A phenylalanine, set in a strand among charged and polar neighbours, marks the site considered here on a DNA polymerase Y-family little finger domain-containing protein from Colwellia sp. PAMC 20917. The binder is a nanobody, and each variant is compared with the incumbent, the best design so far. All structures and binding effects are computed estimates that await experimental testing.

Target sequence: MYQRSFGIDHRQLETDRVRKSLAIETTFSQDLSGEKECESAVELLYEKLLVRLEKHQHMVINKQGIKLKFNDFTQTTVEQQSSHCDEKTFKQLLLKALLRSQSRGIRLIGLTLGFAEHNNKETQQLCFSL

Starting nanobody: QVQLVETGGGLVQAGGSLRLSCVASGGNFIIREVGWFRQAPGKERDFVAGILFNNNRTYYQDSVKGRFTISRDNAKNTVYLQMNSLKPEDTAVYYCKADVQDRRNPDDVFDVWGRGTLVTVSS

In silico complex, binder last:
């Protein structure tokens, strides 16, 4: 999905290269201020992230993260080590990130997966072969 | 290679006006948002005003609402900060920051900062 275009993803011409991360984000038409609104947004983003992840099934996940951008143009990122892409962890990270909101409106939420640097590299192959 | 250059700073008496410009140049990038920030001597860098390029929504620090206006001119790749009713406490180095996306690699998103322009408001 294109982040600037709702609905259908218009960015499918981008090349697939060895990635260190995969992200999905949205900018809201009106700022969010409530925990439930943010959780609903994470649920929608998570479903879109799963669709994008299907194109990168060979990648080994080592991190999940969430990003918030606030209405004063500051941002925060909360990450943790994870071997899976799961919605529960993103929601837990959201709650931690919301503690940093200081009553500021939230204009963007992003979800991020980090991948192990060993994908498609000799070191990764050696670790699994041994 | 995206570069941001601020211009329009200078010395002005309290109550006066200045217009800052942030000109973006250099490459195959899409600008997604631009913010103006300022840093007074001995203080941390603070947000002033911001604009989202997808919908032109604007944001302002409370202390500048009604006095400052952020705007853009797509034809000139320029974002402006019109500063009216200036006060001595507005004295700072003003920076623009852009969130940019690489046209060739859309997952490549990063911030670019300008070098800053000094605004001095004398009483």
């Amino acid at each position: 999905m294109y982040q600037r275009s709702f609905g259908i993803d218009h960015r499918q011409l981008e090349t697939d290269r060895v990635r260190k991360s995969l992200a999905i984000e949205t900018t809201f038409s009106q700022d969010l201020s409530g925990e439930k609104e943010c959780e609903s947004a994470v649920e929608l983003l998570y479903e879109k992230l799963l669709v994008r992840l299907e194109k990168h099934q060979h990648m080994v996940i080592n991190k999940q993260g969430i990003k918030l951008k606030f209405n004063d143009f500051t941002q925060t990122t909360v990450e943790q080590q994870s071997s899976h892409c799961d919605e529960k962890t993103f929601k837990q990270l959201l709650l931690k990130a919301l503690l940093r909101s200081q009553s500021r409106g939230i204009r963007l939420i992003g979800l991020t997966l980090g991948f192990a640097e060993h994908n498609n590299k000799e070191t990764q192959q050696l670790c699994f072969s041994l | 290679q995206v570069q941001l250059v601020e211009t329009g700073g200078g010395l002005v008496q309290a109550g006066g006006s200045l217009r800052l410009s942030c000109v973006a140049s250099g490459g195959n990038f899409i600008i997604r948002e631009v913010g103006w920030f300022r840093q007074a001597p001995g203080k941390e860098r603070d947000f002033v005003a911001g604009i989202l390029f997808n919908n032109n929504r604007t944001y302002y620090q409370d202390s500048v609402k009604g006095r400052f206006t952020i705007s853009r001119d797509n034809a000139k790749n320029t974002v402006y900060l019109q500063m009216n009713s200036l006060k001595p406490e507005d004295t700072a180095v003003y920076y623009c920051k852009a969130d940019v996306q690489d046209r060739r690699n859309p997952d490549d998103v990063f911030d670019v900062w300008g070098r800053g322009t000094l605004v001095t408001v004398s009483s």

Numbering is sequential along each chain, without an antibody scheme. Initially, the binder's Phe47, Leu52 and Tyr59 gather around target Phe73. Binder Glu33 pairs with target Lys69 and Arg107, and binder Asp99 also pairs with that lysine.

The first variant combines Arg32 to Tyr in CDR1 with Asn54 to Leu and Arg57 to Lys in CDR2, and is far less likely to bind, by the model. No reliable pose emerges. Arg32 had formed a salt bridge with target Glu25, and Arg57 with target Asp31, while Asn54 only grazed target Thr27. Tyrosine cannot replace arginine's charge, although any of these mutations could contribute.

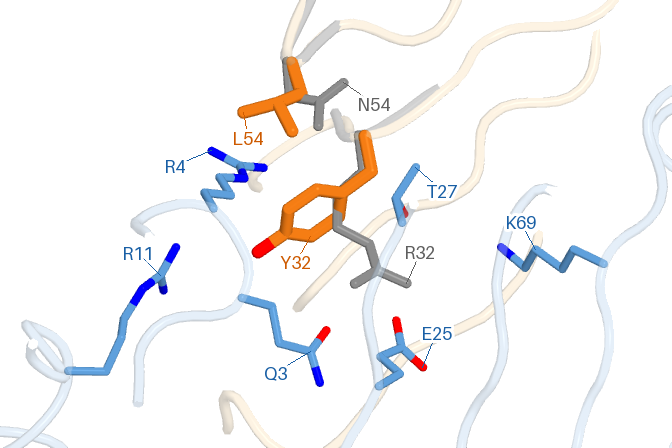
Arg32 to Tyr and Asn54 to Leu near target Glu25, Thr27 and Lys69, with old side chains gray, new ones orange and target residues blue. Each close-up shows one of several predicted models, with close polar atoms joined by dashes; the description keeps to bonds found in a majority of the models.

Leu52 to Val, Asn54 to Asp and Asn56 to Asp, all in CDR2, are together computed to be favorable, and this variant becomes the incumbent. Leucine rested against target Phe73, whereas the shorter valine only brushes it and target Thr27 and Arg107. Asp54 still grazes Thr27, and position 56 remains without a stable partner. The pose shifts, bringing binder Arg57 against target Gln30 and separating binder Asp107 from target Arg52. The nanobody may sit better, but no single mutation can be credited.

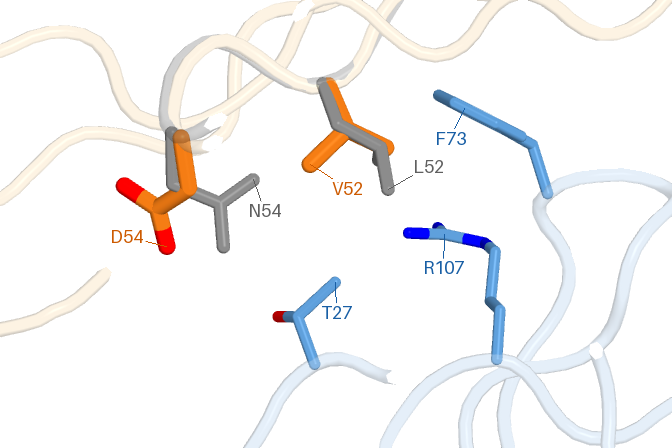
Leu52 to Val and Asn54 to Asp, with target Thr27, Phe73 and Arg107.

With Glu33 to Ser in CDR1, Tyr59 to Arg in CDR2 and Asp111 to Gly in CDR3, the model finds binding much less likely. It cannot place the binder reliably. Asp111 had no lasting contact, but serine gives up Glu33's salt bridges to target Lys69 and Arg107. Tyr59 had hydrogen-bonded to target Asp31 and lain against Asn71, Phe73 and Arg107, so its replacement may also bring positive charges together.

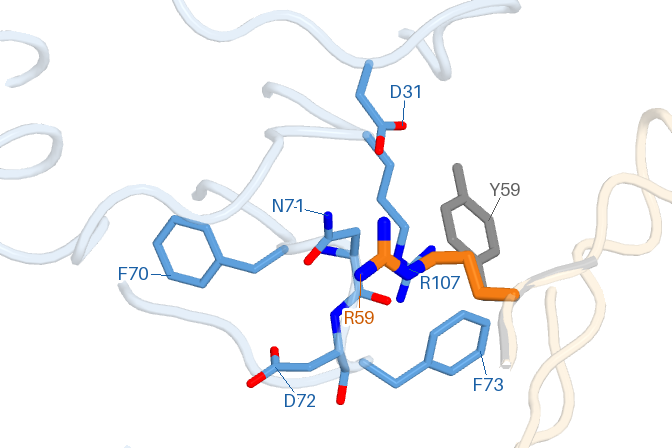
Tyr59 to Arg among target Asp31, Asn71, Phe73 and Arg107.

Changing Arg32 to Gln, Glu33 to Thr and Val34 to His in CDR1 is computed to be strongly unfavorable. Neutral side chains replace those pairing with target Glu25, Lys69 and Arg107, and a bulkier one replaces a valine that skimmed target Phe73. The lost charge pairing plausibly explains why no convincing pose remains, though the histidine may contribute.

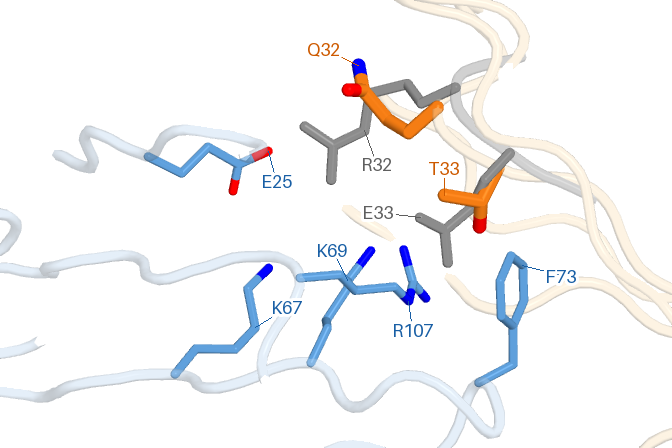
Glu33 to Thr and Arg32 to Gln, with target Glu25, Lys67, Lys69 and Arg107.

Arg32 to Tyr returns alongside Gly35 to Ile in CDR1 and Lys97 to Tyr in CDR3, giving a variant far less likely to bind, by the model. Its placement is uncertain. Besides removing the salt bridge to target Glu25, it adds bulk at positions that lay at the margin of target Phe73.

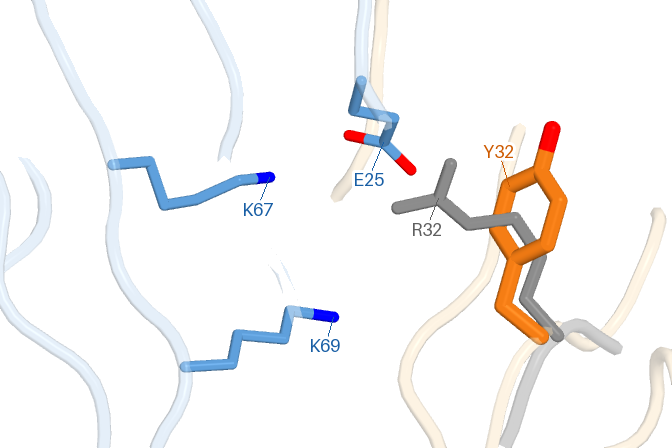
Arg32 to Tyr beside target Glu25, Lys67 and Lys69.

Gly35 to Ile alone is also computed to be highly unfavorable. This mutation suffices to lose the pose, even though the glycine scarcely met target Phe73. Its value probably lies in the room it leaves, which a branched side chain would fill.

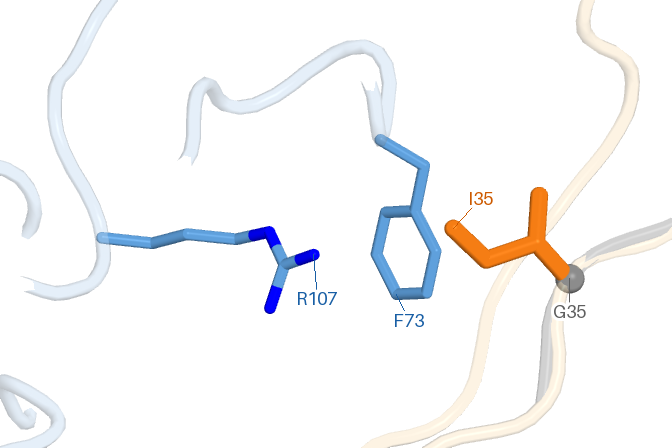
Gly35 to Ile near target Phe73 and Arg107.

The next variant joins Arg32 to Tyr and Val34 to Ile in CDR1 with Arg57 to Leu in CDR2, and its modelled chance of binding falls sharply. No dependable pose is found. Arg57 had paired with target Asp31, hydrogen-bonded to the Ser29 backbone and leaned on Gln30, and leucine can offer neither polar interaction. The lost bridge to target Glu25 and the extra bulk near Phe73 prevent a separate verdict on it.

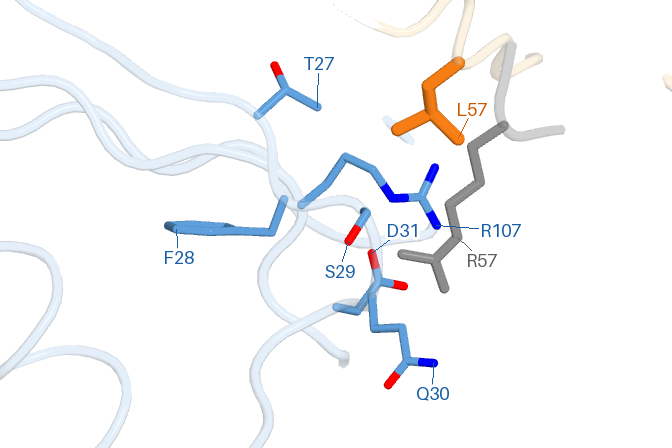
Arg57 to Leu beside target Thr27 through Asp31.

Val109 to Gln in CDR3 is computed to be roughly neutral, so the incumbent stays. Valine had no regular partner, and glutamine only just reaches target Glu25 and Lys67. Elsewhere, binder Lys97 gains a hydrogen bond to the target Phe73 backbone, while binder Arg57 leaves target Gln30.

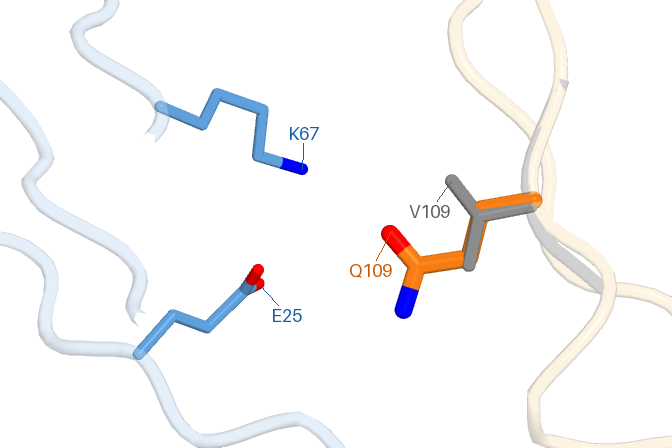
Val109 to Gln with target Glu25 and Lys67.

Val109 to Asp likewise leaves the variant about as likely to bind, by the model, and is not kept. Aspartate forms a salt bridge with target Lys67, and binder Arg32 no longer sits close to that lysine. However, the new charge also approaches target Glu25, so attraction and repulsion may cancel.

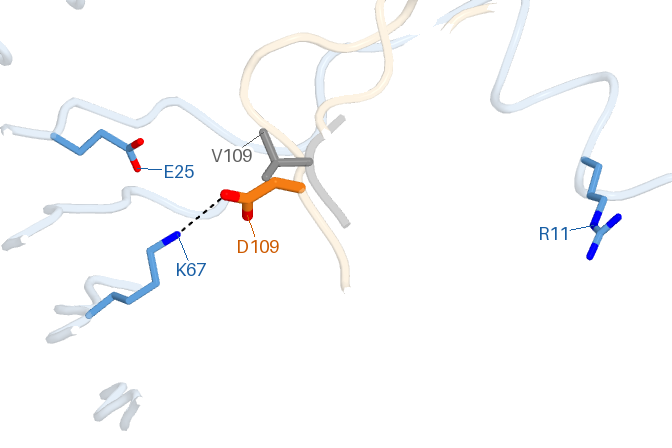
Val109 to Asp with target Arg11, Glu25 and Lys67.

Tyr59 to Trp in CDR2 makes the nanobody more likely to bind, by the model, and is carried forward. Tryptophan preserves the hydrogen bond to target Asp31 and the packing against Asn71, Phe73 and Arg107, while extending to Thr27. Its larger ring seems to cover this patch better while still providing a hydrogen-bond donor. Binder Arg57 also settles against target Ser29, and binder Asp107 bonds to the target Lys20 backbone.

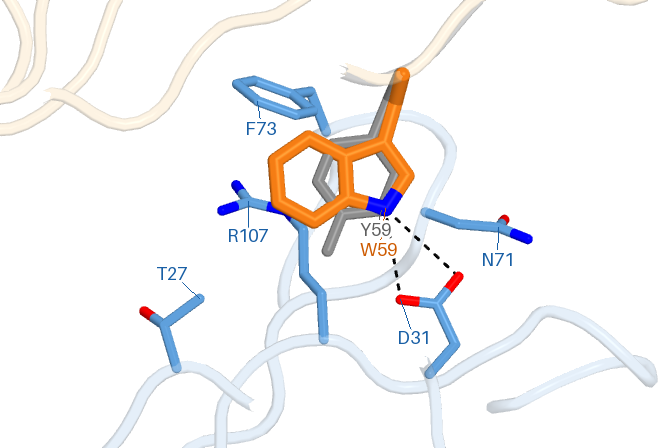
Tyr59 to Trp among target Thr27, Asp31, Asn71, Phe73 and Arg107.

Together, Ile30 to Phe in CDR1, Ile51 to Val in CDR2 and Asn105 to Asp in CDR3 are computed to be unfavorable. Position 30 stays clear of the target, and position 51 stays marginal to target Phe73. Asn105 had packed against and hydrogen-bonded to target Arg17, yet aspartate fails to engage it despite the complementary charge. Binder Glu33 also slips off target Phe73. Which mutation is responsible remains unresolved.

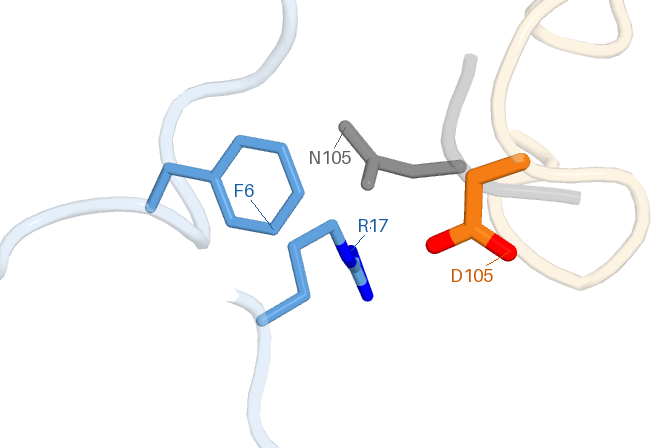
Asn105 to Asp with target Phe6 and Arg17.

After Lys97 to Asp in CDR3, the model considers binding far less likely. In the incumbent, this lysine donates a hydrogen bond to the target Phe73 backbone. Aspartate is shorter, oppositely charged and unable to act as that donor, which may explain why the pose becomes unreliable.

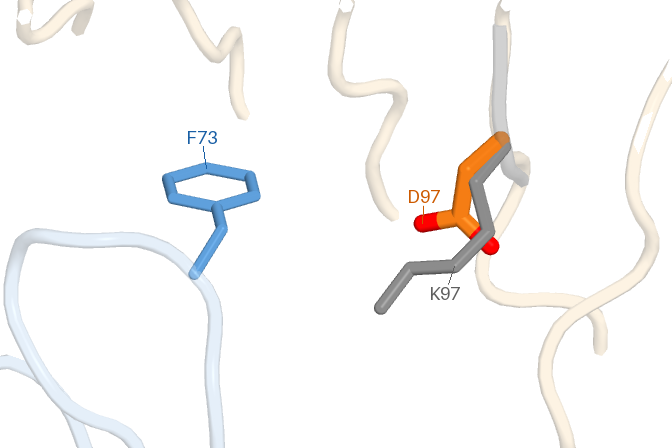
Lys97 to Asp beside target Phe73.

Trp59 to Ser in CDR2 is computed to be very unfavorable. Serine still touches target Phe73 and bonds to the Asn71 backbone, but abandons Thr27, Asp31 and Arg107. The pose shifts, and binder Arg57 loses its hold on target Ser29 and Gln30. A large ring here appears to support neighbouring contacts as well as its own.

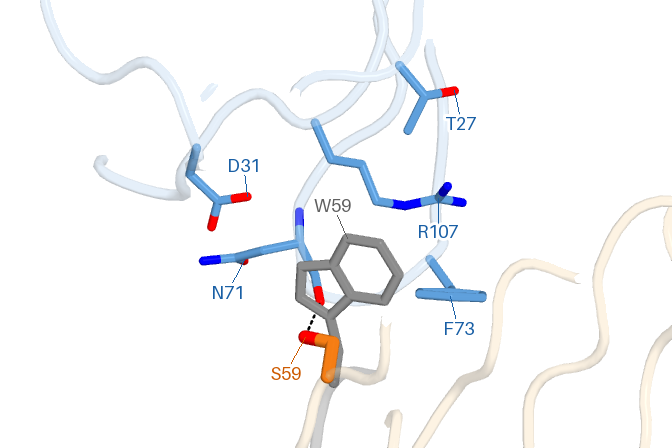
Trp59 to Ser with target Thr27, Asp31, Asn71, Phe73 and Arg107.

Asp107 to Glu in CDR3 makes no appreciable computed difference, and aspartate is retained. The longer side chain keeps the backbone hydrogen bond to target Lys20, adds another at Ser21 and lies along Arg19 and Lys20. These gains perhaps only offset the lost salt bridge with Arg19.

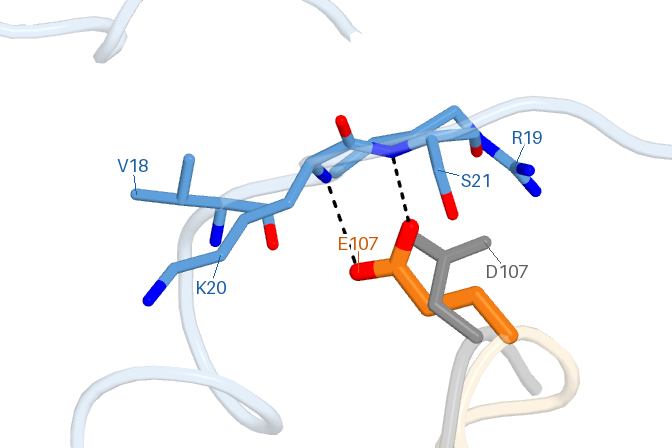
Asp107 to Glu beside target Val18, Arg19, Lys20 and Ser21.

Asn55 to Tyr in CDR2 yields a variant less likely to bind, by the model. Where asparagine grazed target Thr27, tyrosine bonds to its backbone and packs against it and Ser29. Meanwhile, binder Asp107 loses its bond to target Lys20. The contacts do not clearly explain the result, but a richer local interface evidently need not improve the whole.

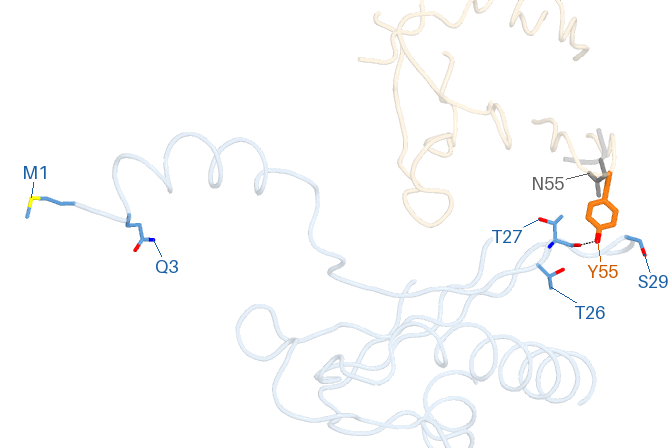
Asn55 to Tyr with target Thr26, Thr27 and Ser29.

Asn105 to Ser in CDR3 is computed to be essentially neutral and is not adopted. Serine keeps the hydrogen bond to target Arg17 without asparagine's packing, suggesting that a small polar group is sufficient here.

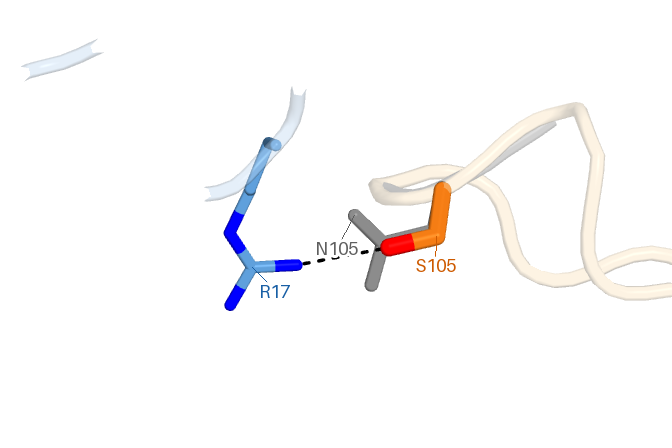
Asn105 to Ser beside target Arg17.

The best design overall carries Leu52 to Val, Asn54 to Asp, Asn56 to Asp and Tyr59 to Trp. By the model, it is far more likely to bind than the starting nanobody, and its interface is confidently predicted.

Final nanobody: QVQLVETGGGLVQAGGSLRLSCVASGGNFIIREVGWFRQAPGKERDFVAGIVFDNDRTWYQDSVKGRFTISRDNAKNTVYLQMNSLKPEDTAVYYCKADVQDRRNPDDVFDVWGRGTLVTVSS

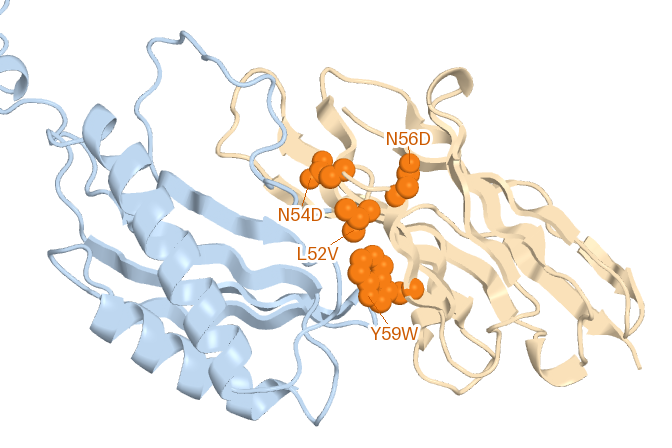
The final complex, with the target pale blue, the binder pale orange and the mutated side chains as orange spheres.

The predictions favor a binder that surrounds target Phe73 without crowding it. On the binder, this means a large aromatic at position 59, preferably tryptophan, framework Phe47 alongside, glycine at 35 and lysine at 97 to reach the target backbone. Val52, which ends up against target Thr27, is favored together with Asp54 and Asp56.

Around this centre, the preferred designs keep complementary charges: binder Arg32 for target Glu25, binder Arg57 for target Asp31, binder Glu33 for target Lys69 and Arg107, and binder Asp99 for target Lys69. These preferences are less certain, since none was tested alone. At the periphery, binder position 105 accepts asparagine or serine, 107 accepts either acid, and 109 tolerates polar replacements without gain. The predictions argue against bulk at 35, an acid at 97, a small side chain at 59, tyrosine at 55, and combinations that strip away the central salt bridges.